Designing a minibinder against magnesium-dependent phosphatase 1

The surface that the binder covered on magnesium-dependent phosphatase 1, from Verrucomicrobiaceae, had two parts. One was a largely hydrophobic patch built from a valine and two adjacent tryptophans, and the other was a cluster of arginines and acidic residues. All structures and binding outcomes described here were computed rather than measured.

Target sequence: MPRSRTPRFRLVIFDLDLTLWECGSVWWCDSLTPPLRWDGARRIDAHGIEVRLFPPVPSLLKSLHLAGYRLGIASRTQAPDIARQLLRDFAIDSYFTDFEIYPGDKSRHFHALRKSSGIDFSEMIFFDDEARNVESVSRLGVTACLLDHGITPGILEAFLPLSPPSGRENESP

Starting binder, 68 residues: MTEAEKVESQREFLIAYAKRIKSETSSPAEKKEISAFIKILETKKIETEQELRDLYYDFLDALDELRN

Folding the sequences together gives this model.
Amino acid sequence: MPRSRTPRFRLVIFDLDLTLWECGSVWWCDSLTPPLRWDGARRIDAHGIEVRLFPPVPSLLKSLHLAGYRLGIASRTQAPDIARQLLRDFAIDSYFTDFEIYPGDKSRHFHALRKSSGIDFSEMIFFDDEARNVESVSRLGVTACLLDHGITPGILEAFLPLSPPSGRENESP
Amino acid sequence: MTEAEKVESQREFLIAYAKRIKSETSSPAEKKEISAFIKILETKKIETEQELRDLYYDFLDALDELRN
């Protein structure tokens, strides 16, 4: 059969720790101690540990959202409540429609994402900084991409064109 | 910061974190697993960030097994 077009990814899934943000010297939000304080730019835990978005993250998520991509989270954090609070505090939660945030192997997260979204694994793309997670998710048939230093414009643009997928003019309000 | 300094900083922090979660659980099996993790962190020569991450994920997998 002649090739007509490369399939687009319909669900774009991100890990959290070391993919969207870093937690100072601890790497993982599991180590943070509530309460988290917000100073207008940074989130700091009860012991002074700062959580910081990687600088490109807000603009990249906004660009993907405006291009019409459905965004999701798959995180195996031991501290789901802290992770959800950070998403709200950084004001990036509204870009995502799918949240799978709980301990365990990420194959479980992705089965839940397929069930809730109706999107086949072959139409999902996943970004994670941990090779163990990339391997597990890849075995399902998801395109899983290993990150070195958080998400970057170059990595996302390689897989996710920013042209709107619809033929409509005057896209947004 | 050198790789060795980063690894040492993260190892110390993981030890403190593990001690905290050990104090938070009432499960004797979990306390035993957490104590084993702390001992590994205190005694094993850990040279790279990936080695430390692998140890942490092995520990998390062991905890998941106890909780399921």

Helix 1 of the binder lay along target V26, W27 and W28. Helix 3 also touched the tryptophans and extended across target R76, D129, E130 and R132. Each mutant was made from the best design so far, called the baseline, and compared with it.

1. F13E+Y57K replaced two aromatic residues: F13 rested on target V26 and I49, and Y57 on target R76, E130 and R132. Far weaker binding was computed, and the baseline stayed. No reliable bound arrangement emerged. The lysine may have given up ring packing while bringing positive charge near two arginines.

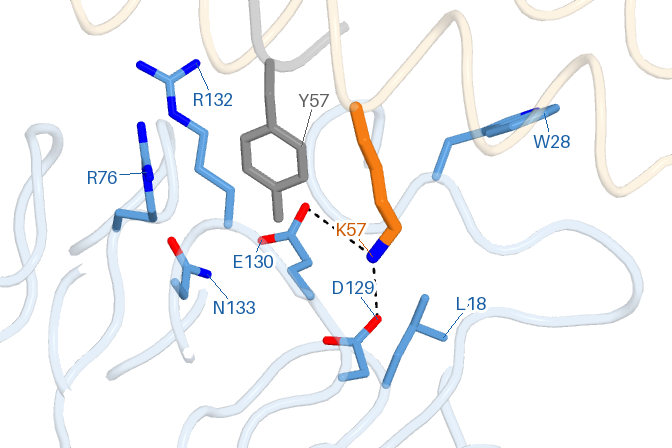
Y57K beside target R76, E130 and R132, with the old side chain gray, the new one orange and target residues blue. Only one of the repeated predictions is pictured each time, with dashes for its possible hydrogen bonds; the discussion ignores those that don't recur across predictions.

2. Q10D+F13E paired the same substitution at position 13 with one at Q10, which hydrogen-bonded to the target's S25 backbone and touched S25, V26 and W27. This was likely an improvement, and it became the baseline. D10 touched only target W27, E13 hydrogen-bonded to target W28, and binder L14 and Y17 settled against W27. Since F13E was tolerated here, Y57K probably caused the first mutant's loss.

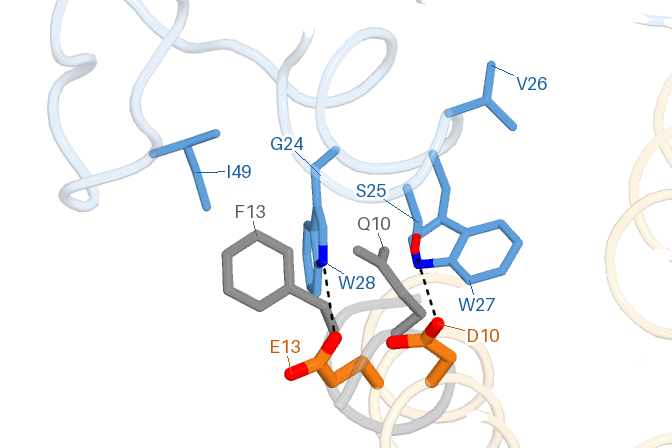
Q10D+F13E near target S25, V26, W27 and W28.

3. L14I+R53M altered L14, which lay against target W27, and R53, which formed salt bridges with target D129 and E130. The mutant was expected to bind far less tightly and was dropped. Its position on the target was uncertain. Methionine cannot form salt bridges, a plausible cause, although the isoleucine may have contributed.

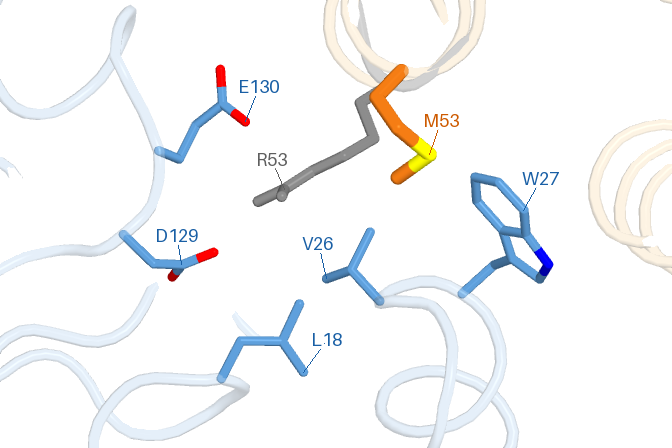
R53M, overlaid on the baseline's pose, near target D129 and E130.

4. E49I+R53V changed the same arginine along with E49, which only grazed target S25 and W27. The pair was likely a large setback and was not kept. The binder could not be placed with confidence. A second hydrophobic replacement of R53 strengthened the suspicion that the target's acidic pair needed a positive partner.

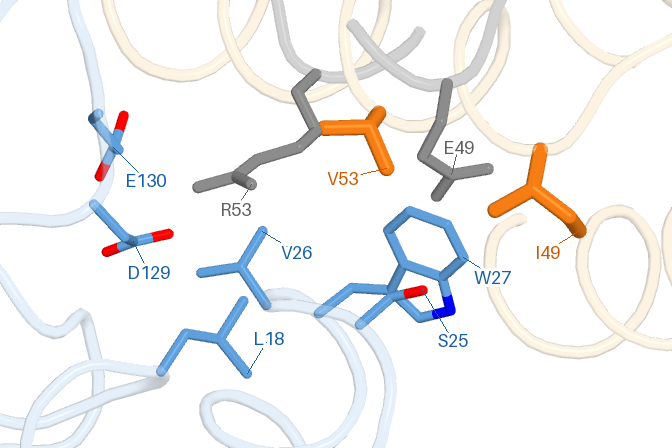
E49I+R53V near target S25, W27, D129 and E130.

5. L52M exchanged a leucine that touched target W27. Computed binding was essentially unaltered, so leucine stayed. Methionine touched the same tryptophan, suggesting that either of these similarly sized hydrophobic side chains could serve.

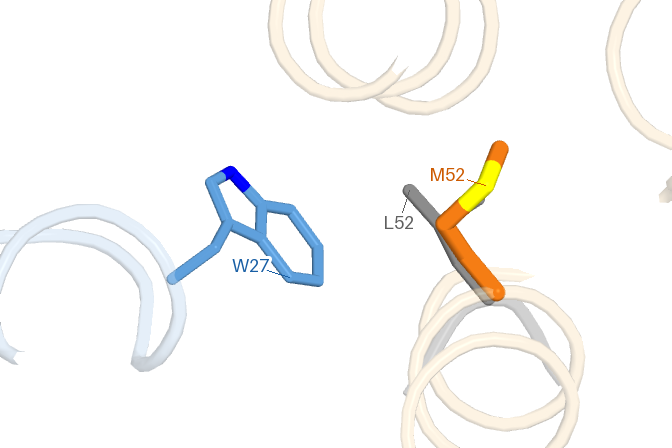
L52M beside target W27.

6. D10W+Y57F enlarged D10, next to target W27, and removed the hydroxyl of Y57, which contacted target V26, R76, E130 and R132. This was likely a setback, and the baseline stood. W10 spread over target V26, W27 and W28, while F57 lost V26 and binder E13 lost its hydrogen bond to W28. The bulky tryptophan may have displaced its neighbours, but the two effects were not separated.

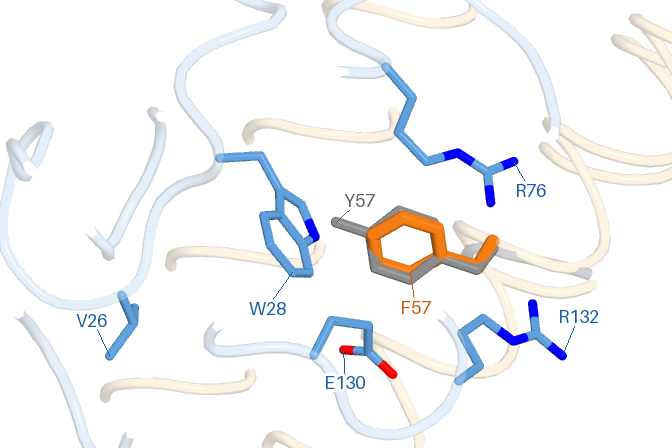
Y57F among target V26, R76, E130 and R132.

7. R20Q replaced an arginine in marginal contact with target S31 and H47. The mutant was expected to bind about as tightly, and R20 was retained. Glutamine found no lasting partner, so this edge position apparently contributed little in that baseline.

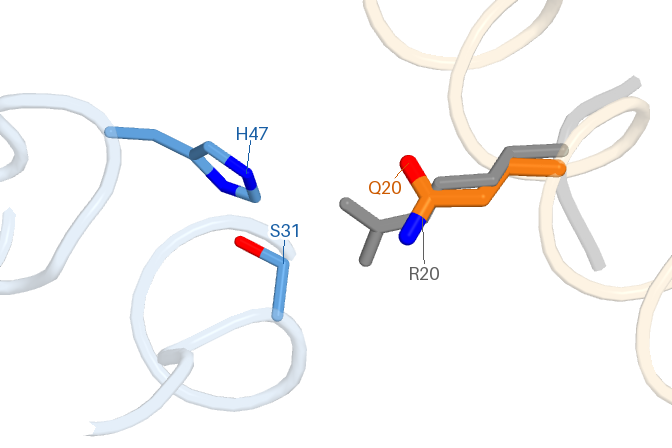
R20Q near target S31 and H47.

8. D54Y removed an aspartate that held target R132 through a salt bridge and a backbone hydrogen bond, while sitting near the like charge of target E130. Much weaker binding was computed, and the mutant was discarded. No dependable complex was predicted. Losing the charge pair, or adding a bulky ring, probably outweighed any relief from repulsion.

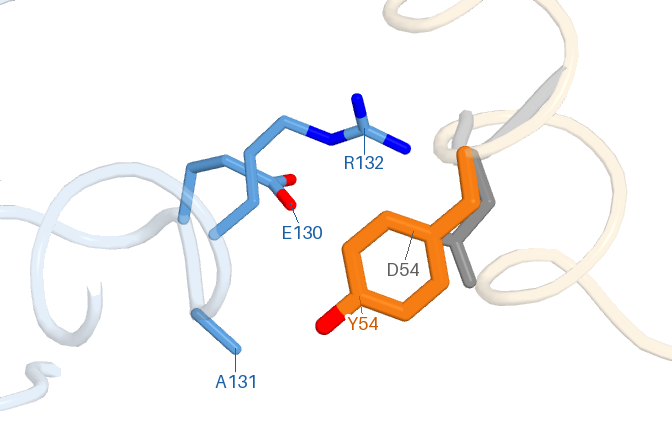
D54Y, overlaid on the baseline's pose, near target E130, A131 and R132.

9. D61E+R67L lengthened D61, which formed salt bridges with target R76 and R132, and replaced R67, which brushed target Q78. This was likely a major setback and was not carried forward. The binding geometry was unresolved. Glutamate preserved the charge, so reaching both arginines may have required aspartate's exact length, though R67L could share the blame.

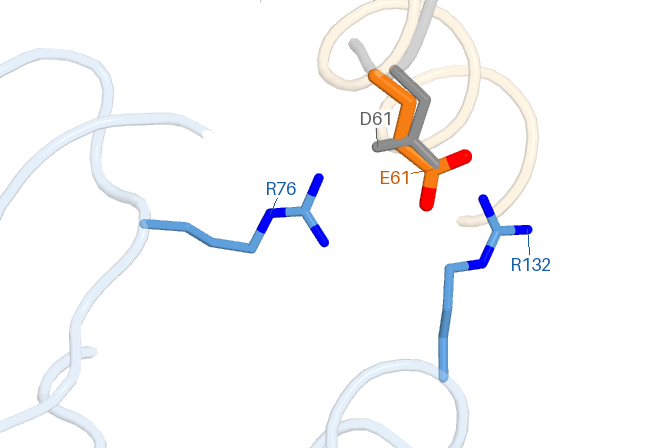
D61E beside target R76 and R132.

10. L52I+D54K reshaped the leucine on target W27 and reversed the charge facing target R132 and E130. The binder was expected to bind far less tightly, leaving the baseline in place. No convincing placement was found. Lysine might have suited E130, but repulsion from R132 perhaps mattered more; the isoleucine's share was unknown.

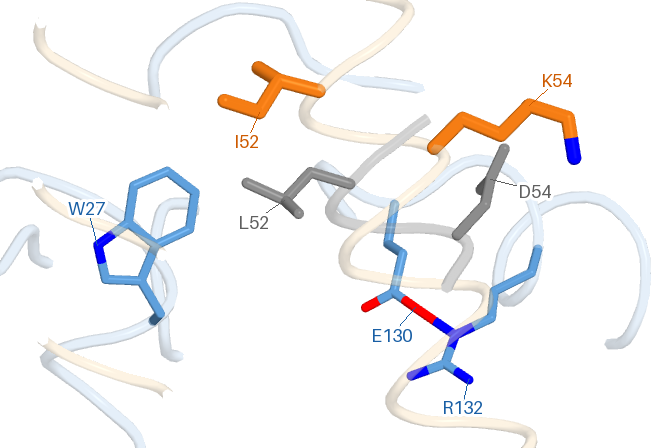
L52I+D54K near target W27, E130 and R132.

11. E13M+I21L changed E13, hydrogen-bonded to target W28, and I21, which had no persistent target contact. The pair was likely a wash, and neither substitution was kept. M13 still lay against W28, binder Y17 gained a hydrogen bond to the target's D30 backbone, and binder R53 reached target W27. The glutamate's hydrogen bond therefore seemed replaceable.

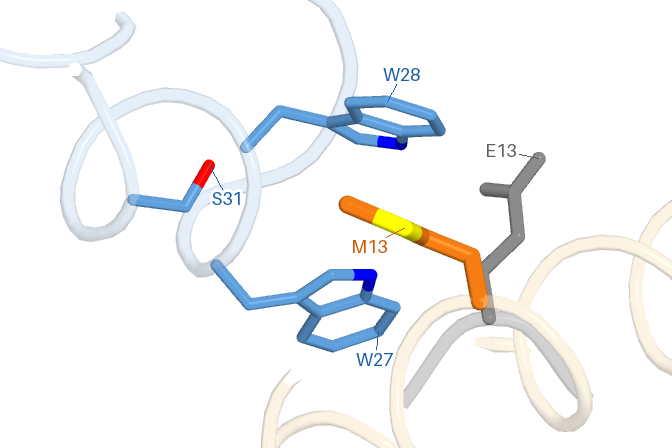
E13M near target W27, W28 and S31.

12. E13F+E42R restored phenylalanine in place of the glutamate on target W28 and reversed a helix 2 charge that had no stable target partner. This mutant was expected to bind more tightly and became the baseline. F13 now covered target W27, W28 and S31, different partners from those it began with, and binder Y17 traded its W27 contact for a hydrogen bond to the target's D30 backbone. Broader ring packing was the likelier cause, since R42 also lacked a partner, but a longer-range charge effect remained possible.

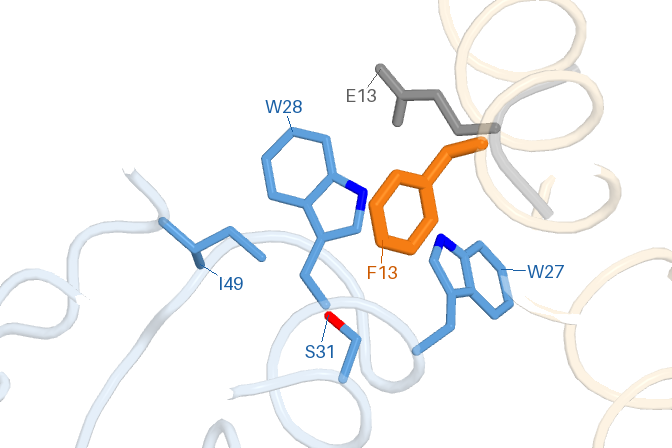
E13F near target W27, W28, S31 and I49.

13. D54K+D58W replaced two aspartates facing target R132: D54 made a backbone hydrogen bond to it, and D58 a salt bridge. Computed binding was far weaker, and both aspartates stayed. Neither new residue held a contact, binder R53 lost its bridges to target D129 and E130, and binder Y57 left target R76. Removing two negative charges and adding a positive one apparently unsettled the wider network.

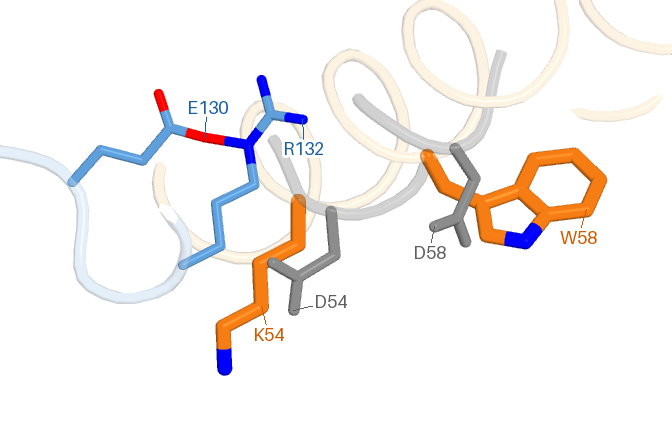
D54K+D58W near target E130 and R132.

14. F13L removed the ring lying on target W27, W28 and S31. It was likely a setback, so F13 remained. Leucine reached only W28, binder Y17 lost its bond to the target's D30 backbone, and binder R20 moved its hydrogen bond from target H47 to T33. This single substitution suggested that the broad, flat ring offered more than hydrophobicity alone.

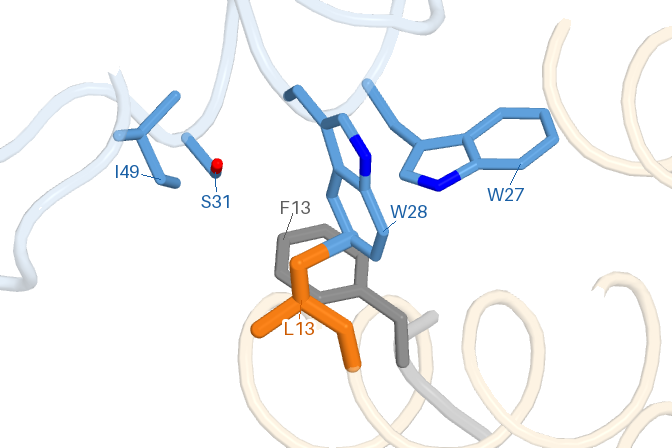
F13L near target W27, W28 and S31.

15. R53Y+R67E replaced the arginine bridging target D129 and E130 and the one lightly touching target Q78. The mutant was expected to bind much less tightly and was set aside. It gave no trustworthy bound structure. Lost charge pairing again offered an explanation, although R53 was never changed alone.

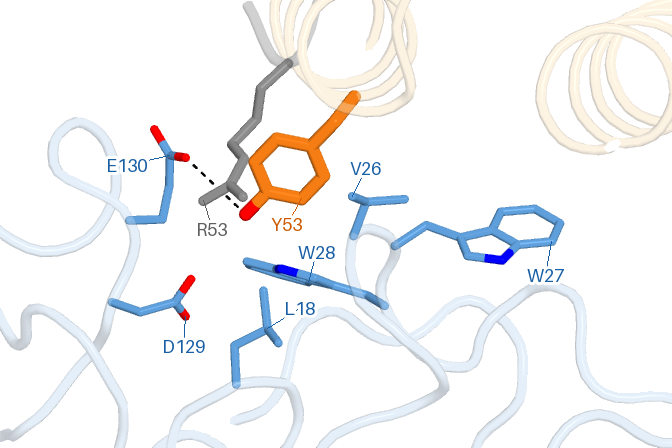
R53Y near target W27, D129 and E130.

16. L14V shortened the leucine resting on target W27. Tighter binding was computed, and the mutant became the baseline. Valine kept that contact, and binder R20 gained a hydrogen bond to target T33. The smaller side chain may have let helix 1 sit more comfortably, though the contacts explained little of the gain.

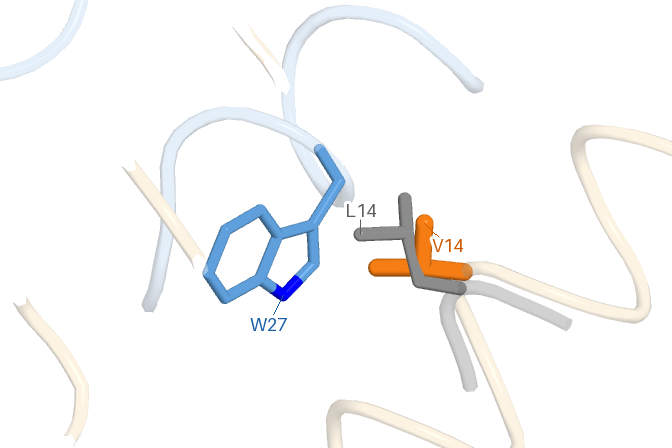
L14V beside target W27.

17. F13M+V14L exchanged the ring on target W27, W28 and S31 and returned the valine on W27 to leucine. This was likely a setback, and the baseline held. M13 touched only W28 and L14 kept W27, while binder Q50 gained a hydrogen bond to target E130. Undoing L14V probably cost something, and the narrower packing at position 13 may have added to it.

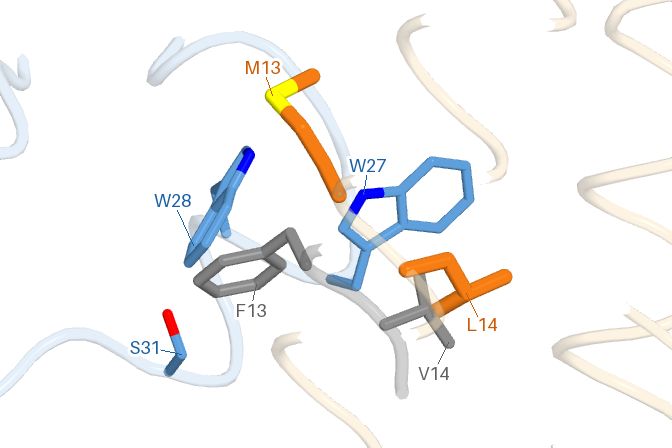
F13M+V14L near target W27, W28 and S31.

18. D10M+R67Y changed the aspartate on target W27 and the arginine skimming target Q78. The binder was expected to bind far less tightly, and neither substitution was adopted. M10 spread across target V26, W27 and W28, binder Y56 and Y57 both lost V26, and Y67 had no steady partner. As with D10W, a larger residue at position 10 may have competed with helix 3 for V26, although neither was tested alone.

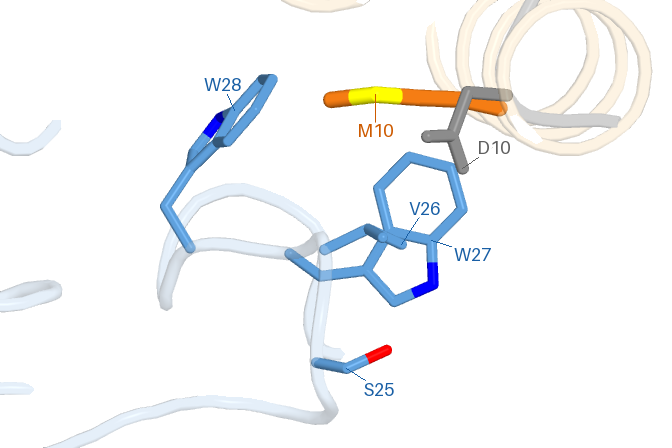
D10M near target S25, V26, W27 and W28.

The best design was mutant 16, which carried Q10D+L14V+E42R relative to the start. It was predicted to bind far more tightly than the starting binder, with a confidently modelled interface.

Final sequence: MTEAEKVESDREFVIAYAKRIKSETSSPAEKKEISAFIKILRTKKIETEQELRDLYYDFLDALDELRN

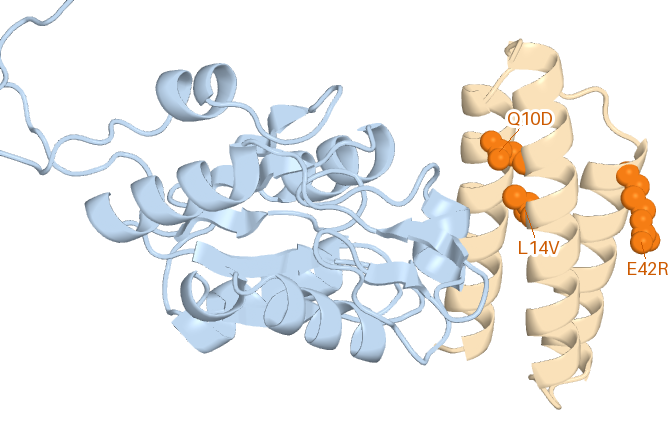
The final complex, with the target pale blue, the binder pale orange and the side chains that differ from the start as orange spheres.

On the target's tryptophan patch, the predictions favored phenylalanine at binder position 13 and valine at 14, each supported by a single substitution. They also favored a short aspartate at 10, on evidence from paired substitutions, and accepted leucine or methionine at 52. Binder Y17 and Y56 hydrogen-bonded to target D30 but were never varied.

On the charged patch, the predictions favored keeping binder Y57 for packing, with D58 paired to target R132 and D61 to both R76 and R132. They also favored retaining binder R53 and D54, even though the final model no longer showed their salt bridges. The changes they argued against were extra bulk at position 10, loss of the ring at 13, and removal or reversal of the helix 3 charges facing this patch.